Nanobody variants against a Paracoccaceae restriction endonuclease

The target is a restriction endonuclease from Paracoccaceae, one of the enzymes that cut DNA, and the site chosen on it poses a mixed chemical problem. Its strands offer greasy side chains and backbone that can hydrogen-bond, but arginines are set among them, and a nearby helix adds a glutamate. A binder has to bury the greasy part without leaving the charges unanswered. The binder is a nanobody, a single antibody domain that makes contact mostly through three loops, CDR1 to CDR3. Structures and outcomes alike come from computation; nothing here has been measured, so whether any of these designs binds is unknown.

Target sequence: MAQQIAVWGIHMGEHVAARPIELGYVAIGWPELGDLGQYPDREALKTALACTYPDKKPGALPVDAGTLFRFCREIRPGDIVIYPSKHDRMVNIGRLRGDYAHVPGDPDEYRNQRHVAWLGRFPRSNFSQSALNEIGSFITLFAVREHAAEFLDKVGLAVPQQPEAAPPFRKFPNSGRGQFRWPAPCAFSPMSFSR

Starting nanobody: QVQLVESGGGLVQPGGSLRLSCVDSRSISGVYEMNWYRQAPGKERELVAALFIAGTTHYADSVKGRFTISRDNAKNTVYLQMRDLKPEDTAVYYCNLKSEDVGGDDPWGQGTQVTVSS

Backbone model:
């Protein structure tokens, strides 16, 4: 079966200005975690987040870990990204290329990056309000499902064939099962050894 | 061996106009972004304009409203129409095509000099 292309929405801080468009990337924060490739799963990310950001509320850890894991592990080369840029209020649509990259010298402290081939930039007025609401998510990185066709059409792409409508309660419980274990809570410095 | 050829540069007075051309002699396939960059003496190369495969554009703030990027597919040519030129626009202008199909370096042209002087 042909692999379906996923569509992602991402938010970045206004301070990046046009750099993501001009230099061809999207990024997420959390620079103190170092190279995200060192974390094998969501549980390791949750543990690292708790150690690195001790003032963060426990309820935010699963959401942040999910964001980090999706960015590092779930996005595939060829997936589409929708980036609503804050500084100019445009909707940018691009194709993700390559794997996750750690960029330790990034001037915006956006050290966690993915390369993007930008396909087009569009005024927000080109989209329905419901599509704009979907990409207005408070989550930094999220799947775009309901309005994916509307965004893909702007860049001449078709929606991948979707399975039959999901059952009403197709949710998979988050497993509380075995996790990566640090030798002790917060025993590792996030800035410990590079290999 | 040359794949991209820029032309149309020259000496012009402030307020003048020029149209730069970039011809892709090898008809590179899979192009998703067509760009003009410039490099002034002592400065880093900077993006001036981009034309995306979807037909939409991006311009550096310093040239927005004065420069227009366009393409003639029949001639394999990308243009940069420059109007209301200023001394700050003095630079060597380079075109660049980004392609998903080329497994090597994205091609660059040799550049064309634009000098804006009274």
């Amino acid at each position: 079966m042909a692999q379906q292309i996923a569509v992602w929405g991402i938010h970045m801080g206004e301070h990046v200005a046009a750099r993501p468009i001009e230099l061809g990337y999207v990024a997420i924060g959390w620079p103190e975690l170092g190279d995200l490739g060192q974390y094998p799963d969501r549980e390791a990310l949750k543990t690292a987040l708790a150690c690195t950001y001790p003032d963060k509320k426990p309820g935010a850890l699963p959401v942040d870990a999910g964001t980090l894991f999706r960015f590092c592990r779930e996005i595939r080369p060829g997936d589409i990204v929708i980036y609503p840029s804050k500084h100019d209020r445009m909707v940018n649509i691009g194709r993700l290329r390559g794997d996750y990259a750690h960029v330790p010298g990034d001037p915006d402290e956006y050290r966690n990056q993915r390369h993007v081939a930008w396909l087009g930039r569009f005024p927000r007025s080109n989209f329905s309000q419901s599509a704009l609401n979907e990409i207005g998510s408070f989550i930094t990185l999220f799947a775009v499902r309901e309005h994916a066709a509307e965004f893909l059409d702007k860049v001449g792409l078709a929606v991948p064939q979707q399975p039959e409508a999901a059952p009403p309660f197709r949710k998979f419980p988050n497993s509380g099962r075995g996790q990566f274990r640090w030798p002790a809570p917060c025993a590792f410095s996030p800035m410990s050894f590079s290999r | 061996q040359v794949q991209l050829v820029e032309s149309g540069g020259g000496l012009v007075q402030p307020g003048g106009s020029l149209r730069l051309s970039c011809v892709d002699s090898r008809s590179i396939s899979g192009v998703y972004e067509m760009n003009w960059y410039r490099q002034a003496p002592g400065k880093e190369r900077e993006l001036v304009a981009a034309l995306f495969i979807a037909g939409t554009t991006h311009y550096a703030d310093s040239v927005k409203g004065r420069f227009t990027i366009s393409r003639d597919n029949a001639k394999n040519t990308v243009y940069l129409q420059m109007r209301d030129l200023k001394p700050e626009d003095t630079a060597v202008y380079y075109c660049n095509l980004k392609s998903e199909d080329v497994g090597g370096d994205d091609p660059w042209g040799q550049g064309t000099q634009v000098t804006v002087s009274s």

Residues are numbered sequentially along each chain, not by an antibody scheme. In the starting model, binder CDR2 covers the middle of the site: F52 lies over target W118 to R121, I53 meets L119, A54 pairs backbone to backbone with L119, and T56 hydrogen-bonds to the backbone of R121. Binder H58 bonds to target E22, with framework residue L47 close by. In CDR1, Y32 rests on A117; in CDR3, E100 forms a salt bridge with R95. This is the first baseline, and each variant changes the best design so far.

It is Y to E at position 32 that is evaluated first, replacing the CDR1 tyrosine that rests on target A117. The resulting binder is predicted to be much looser than the baseline, which stays. The model finds no dependable placement for E32, so contacts can't explain the loss. One possibility is repulsion from its acidic neighbor, binder E33.

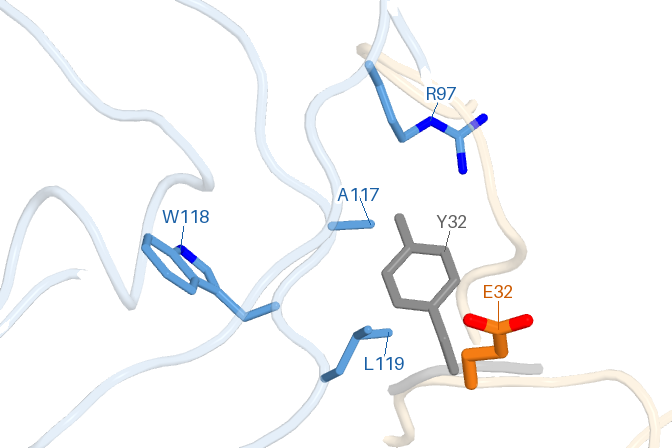
Close-up of Y32E laid onto the earlier design's pose, with the old side chain gray, the new one orange and target residues R97, A117, W118 and L119 blue. Each close-up shows one of several predicted models, with close polar atoms joined by dashes; the text follows the consensus of the predictions, so the two can differ.

The next mutation is E to Y at position 33, also in CDR1, where the glutamate only grazes target W118. The entry for it lists its predicted effect on binding as strongly unfavorable, and the baseline is kept. Y33 still only grazes W118, and now I21 too. The larger aromatic ring gains no firm contact, though that alone doesn't account for so large a loss.

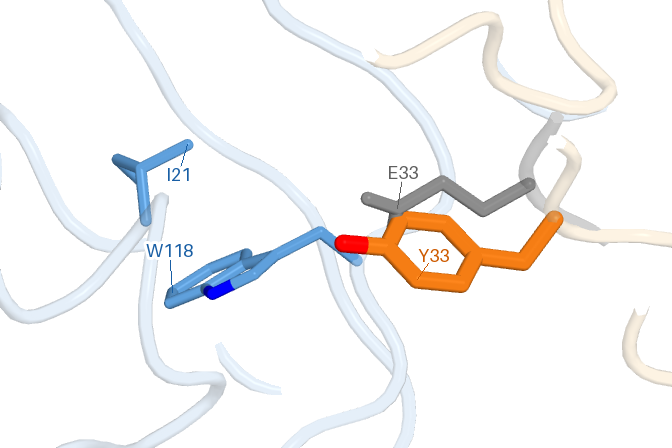
Close-up of E33Y, with target residues I21 and W118.

In CDR3, V to P at position 102 alters a residue with no steady contact with the target. Predicted affinity for the target, with the baseline as reference, increases, and P102 is carried forward. The proline has no steady contact either, so the interface doesn't show why. Proline is stiffer than valine, and a better-held loop is a plausible reason.

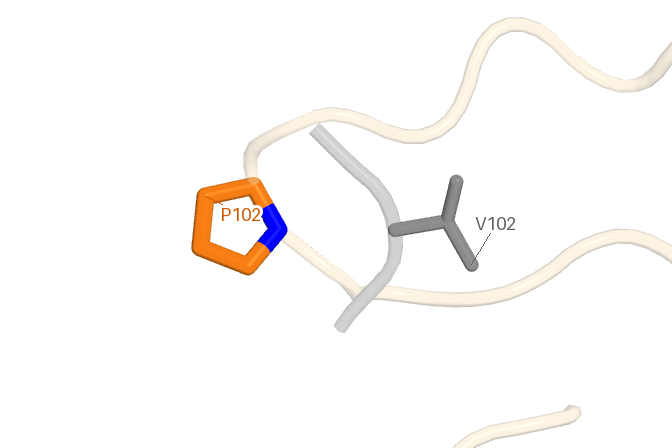
Close-up of V102P, the old binder laid onto the new pose, with no target residue close enough to be drawn.

H to Y at position 58 changes a CDR2 side chain that packs against target I21 and E22 and hydrogen-bonds to E22. My guess, from the predictions, is that the mutation weakens binding badly; H58 stays in the baseline. No reliable pose emerges for Y58, so it is unclear whether the link to E22 is lost or something else fails.

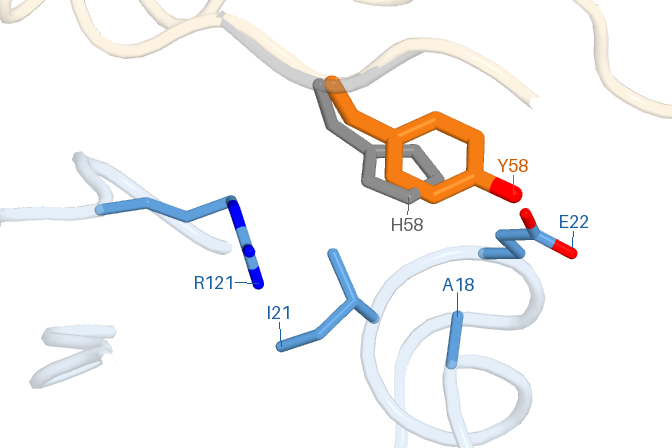
Close-up of H58Y laid onto the earlier design's pose, with target residues A18, I21, E22 and R121.

Two CDR3 mutations come together next: K to I at position 98 and S to G at position 99. K98 comes only marginally near target E22, and S99 only marginally near R97. Due to the pair, the predicted interaction is severely undermined, and neither is kept. With no trustworthy pose for either new residue, the loss can't be assigned to one of them.

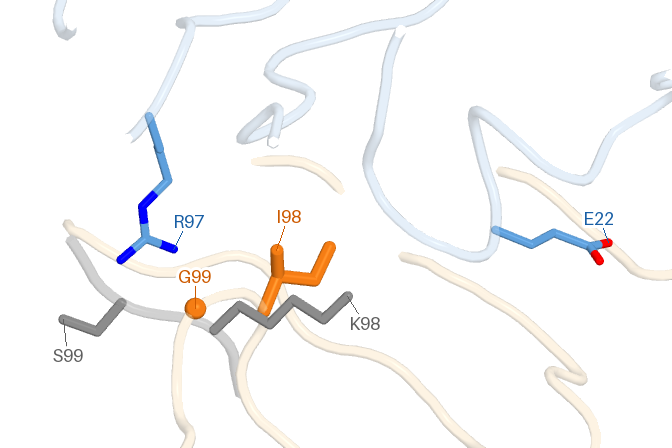
Close-up of K98I and S99G laid onto the earlier design's pose, with target residues E22 and R97.

Another variant joins Y to E at position 32 with H to Y at position 58. In the current baseline Y32 hydrogen-bonds to target R97 and packs on A117, while H58 holds I21 and E22. Scored together. Predicted verdict: a heavy loss, with the baseline unchanged. Neither new side chain settles convincingly, so the contacts offer no explanation.

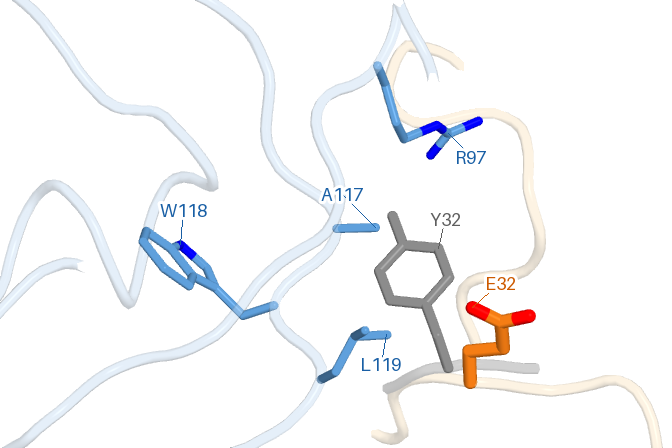
Close-up of Y32E laid onto the earlier design's pose, with target residues R97, A117, W118 and L119.

It is S to G at position 99 with G to N at position 103 that is evaluated now, both in CDR3. S99 makes only marginal contact with target R97, and G103 has no steady contact. The resulting binder is predicted to be tighter than the baseline, and both mutations are carried forward. The backbone of G99 now hydrogen-bonds to R97, and N103 packs on P77. Y32 shifts from R97 and A117 to R95 and L119, while E100 loses its salt bridge with R95. The added side chain at 103 probably helps, but the two effects aren't separated.

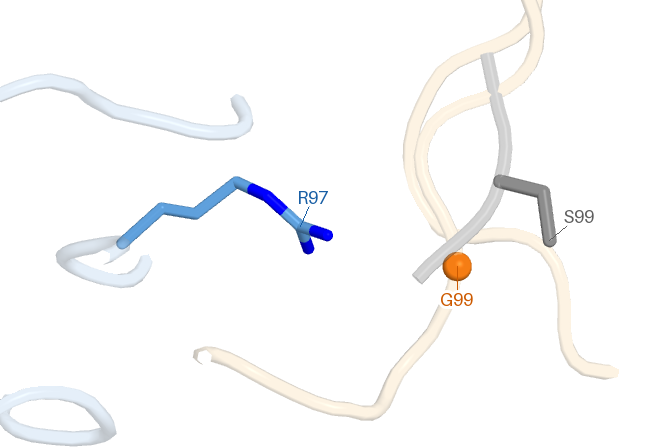
Close-up of S99G, with target residue R97.

On this new baseline, Y to E at position 32 is tried again. The tyrosine now hydrogen-bonds to target R95 and packs on R95 and L119. The entry for the mutation lists its predicted effect as strongly unfavorable, and Y32 remains. The nanobody lands in a different pose, where E32 pairs with target K56 and touches A60 but sits close to D64, a like charge that probably costs something.

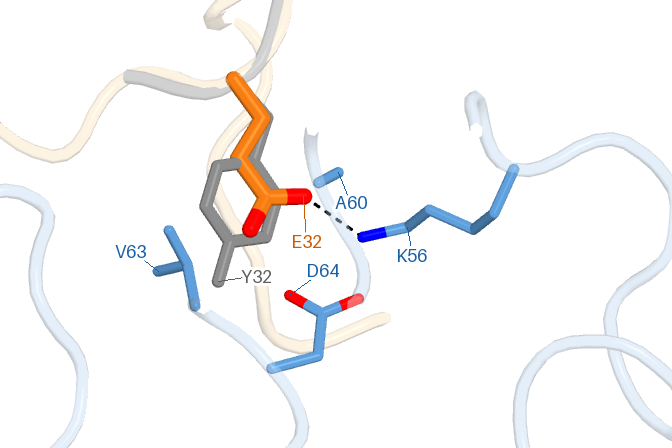
Close-up of Y32E, the old binder laid onto the new pose, with target residues K56, A60, V63 and D64.

S to A at position 29 accompanies Y to E at position 32 in the next variant. S29, in CDR1, has no steady contact with the target; Y32 has those just described. Predicted affinity, with the baseline as reference, decreases sharply, and neither change is kept. A29 makes no steady contact, and the pose again moves, with E32 paired to target K56 and near D64. The same clash of like charges may contribute.

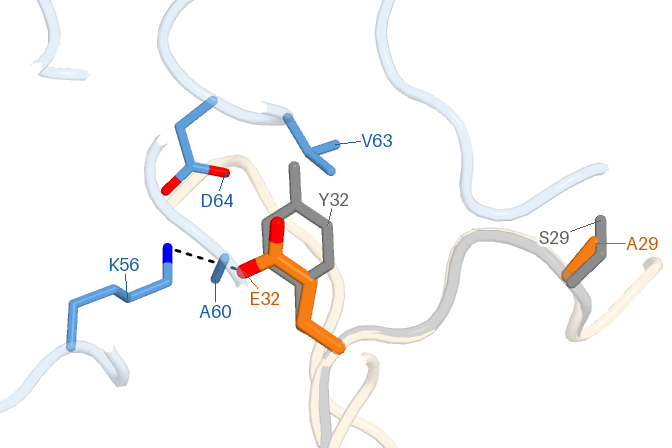
Close-up of Y32E and S29A, the old binder laid onto the new pose, with target residues K56, A60, V63 and D64.

Y to H at position 32 is then combined with P to L at position 102. Y32 holds target R95 and L119, and P102 now packs on P77 and G78 and pairs backbone to backbone with G98. My guess, from the predictions, is that the pair weakens binding greatly, so the baseline stands. Neither H32 nor L102 keeps a steady contact, and binder E33 and I53 also lose theirs with W118 and L119. So broad a loss fits the result without saying which mutation starts it.

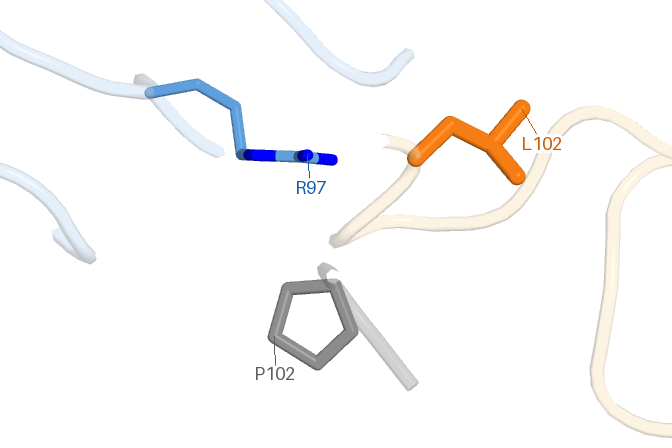
Close-up of P102L, the old binder laid onto the new pose, with target residue R97.

N to Y at position 103 changes the CDR3 asparagine that packs on target P77. Due to this mutation, the predicted interaction is severely undermined, and N103 stays. Y103 has no pose worth trusting. Tyrosine is much bulkier than asparagine and may simply not fit here.

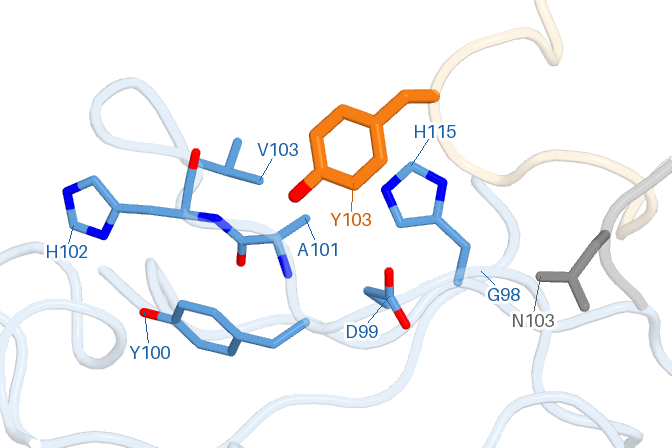
Close-up of N103Y laid onto the earlier design's pose, with target residues including G98, Y100, H102 and H115.

E to Q at position 33 removes a charge but little bulk. E33 now packs on target W118 and hydrogen-bonds to its backbone. Scored alone. Predicted verdict: a loss, though not among the severe ones, and E33 stays. Q33 keeps both contacts with W118. What disappears is the hold of binder K98 on R97 and on the backbone of V116, which may account for the cost.

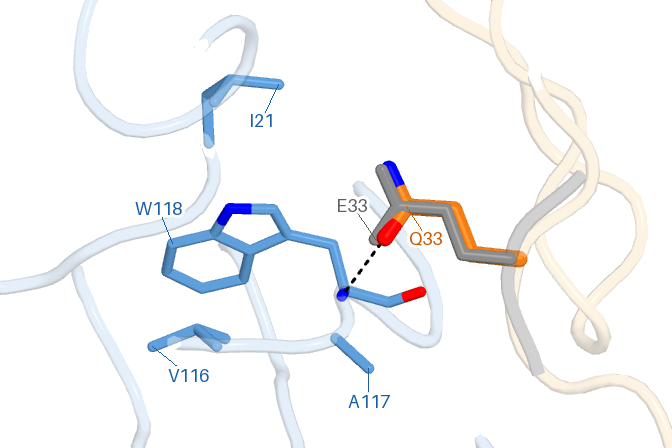
Close-up of E33Q, with target residues I21, V116, A117 and W118.

It is Y to E at position 32 together with E to Q at position 33 that is evaluated next. Y32 holds target R95 and L119, and E33 holds W118. The resulting binder is predicted to be tighter than the baseline, and both mutations are carried forward. E32 forms a salt bridge with R95 and still packs on R95 and L119, while Q33 keeps its contacts with W118. Each mutation alone is predicted to hurt this same baseline, so the benefit belongs to the pair. Probably the negative charge is useful beside R95 once its neighbor is neutral.

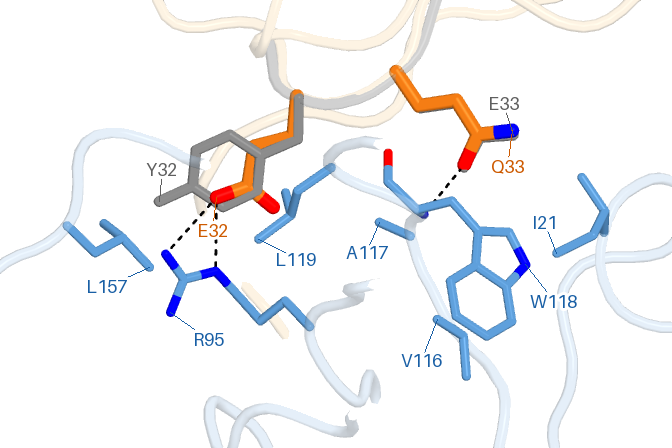
Close-up of Y32E and E33Q, with target residues including R95, W118 and L119.

P to V at position 102 and N to V at position 103 are made together. P102 packs on target P77 and G78 and pairs with the backbone of G98; N103 packs on P77. The entry for this pair lists its predicted effect as strongly unfavorable, and the baseline stays. Both valines lack steady contact. E32 gains a salt bridge with R97 and H58 packs on R121, but Q33 loses its packing on W118 and K98 its packing on R97. Losing the P77 contacts is a likely part of the cost, shared between the two mutations.

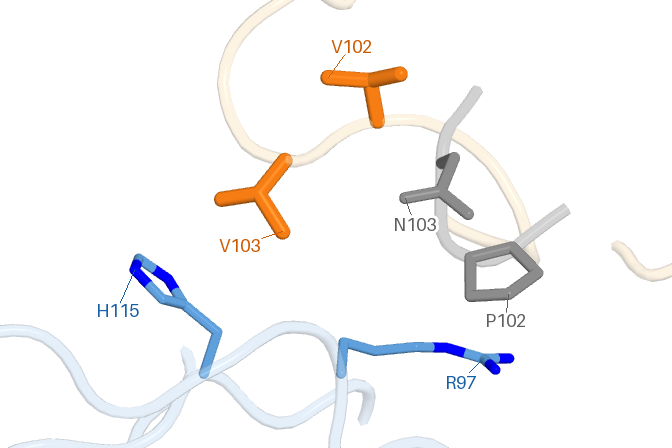
Close-up of P102V and N103V, the old binder laid onto the new pose, with target residues R97 and H115.

K to Y at position 98 replaces a lysine that packs on target R97 and A117 and hydrogen-bonds to the backbone of V116. Predicted affinity, with the baseline as reference, is maintained, so the baseline is left as it is. Y98 packs on H115 and A117 instead. Its aromatic surface seems to make up for the lost hydrogen bond.

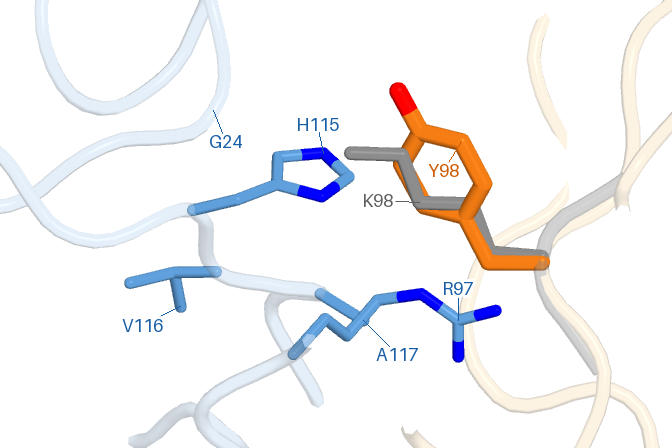
Close-up of K98Y, with target residues G24, R97, H115, V116 and A117.

H to Y at position 58 now comes with K to I at position 98. H58 holds target I21 and E22; K98 has the contacts just listed. My guess, from the predictions, is that the pair leaves binding about unchanged, and neither is adopted. Y58 keeps its hydrogen bond to E22 and spreads over A18, I21 and R121, while I98 retains only packing on R97. A gain at 58 may offset a loss at 98, but the pair can't show this.

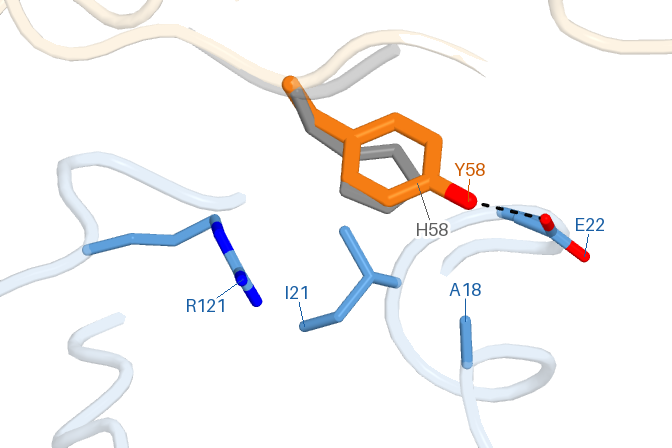
Close-up of H58Y, with target residues A18, I21, E22 and R121.

E to R at position 32 is paired with T to I at position 56. E32 has its salt bridge with target R95, and T56 hydrogen-bonds to the backbone of R121 while packing on R121 and F122. Due to the two mutations, the predicted interaction is severely undermined, and the baseline holds. No dependable pose appears. An arginine facing R95 would swap attraction for repulsion, and isoleucine can't make threonine's side-chain hydrogen bond; either could matter.

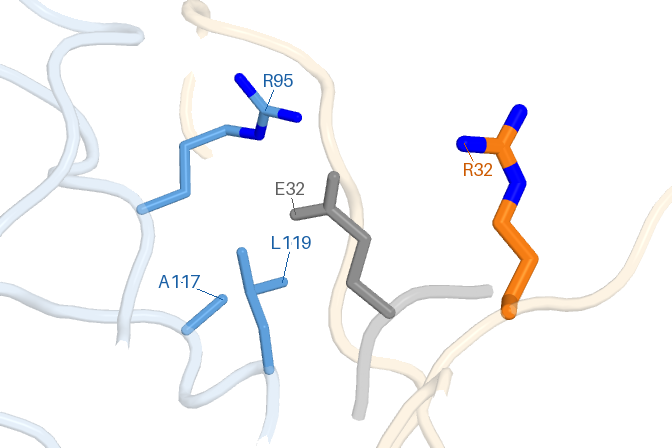
Close-up of E32R laid onto the earlier design's pose, with target residues R95, A117 and L119.

The best design overall is therefore the baseline carrying Y32E, E33Q, S99G, V102P and G103N. It is predicted to be far better than the starting nanobody, with a confidently modelled interface.

Final nanobody: QVQLVESGGGLVQPGGSLRLSCVDSRSISGVEQMNWYRQAPGKERELVAALFIAGTTHYADSVKGRFTISRDNAKNTVYLQMRDLKPEDTAVYYCNLKGEDPNGDDPWGQGTQVTVSS

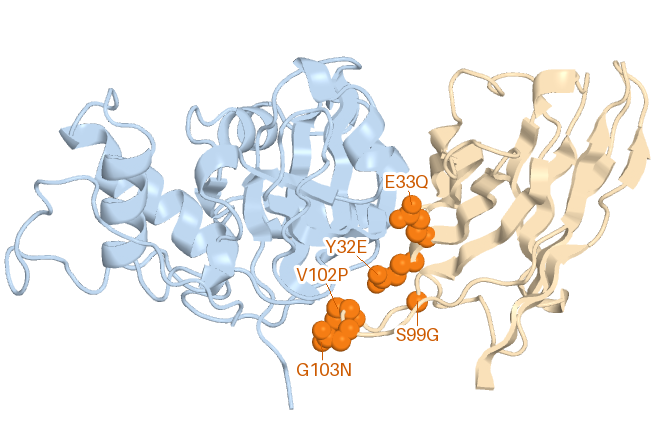
The whole final complex, target pale blue and binder pale orange, with the side chains that differ from the start as orange spheres.

What this target wants, as far as the predictions go, is a greasy center with charges matched around it. Binder F52, I53 and A54 cover the strand from W118 to F122 in the final model, and T56 adds a hydrogen bond to the backbone of R121. The first three are never varied and T56 only alongside another mutation, so keeping them is prudent rather than proven.

Positions 32 and 33 need to be chosen together. The predictions favor an acid at 32, facing R95, with a neutral, polar glutamine at 33 against W118. Y32 with E33 is the next best pairing; E32 beside E33 fares badly in every variant that has it, and so does tyrosine at 33.

In CDR3, proline at 102 is favored over valine, and asparagine suits 103, where tyrosine fails outright. Leucine at 102 and valines at 102 and 103 also do badly, though only in combinations. Around R97, the final model uses backbone hydrogen bonds from G99, D101 and G104 and a salt bridge from D106. Glycine at 99 succeeds alongside N103 but not alongside I98, so its own value is unsettled.

Positions 58 and 98 depend on context. A side chain that can hydrogen-bond to E22 suits 58: histidine is the safe choice, since tyrosine fails on an early baseline yet is tolerated later with I98. At 98, lysine and tyrosine come out about equal on the later baseline. Above all, the predictions advise against placing like charges together and against bulk at 103.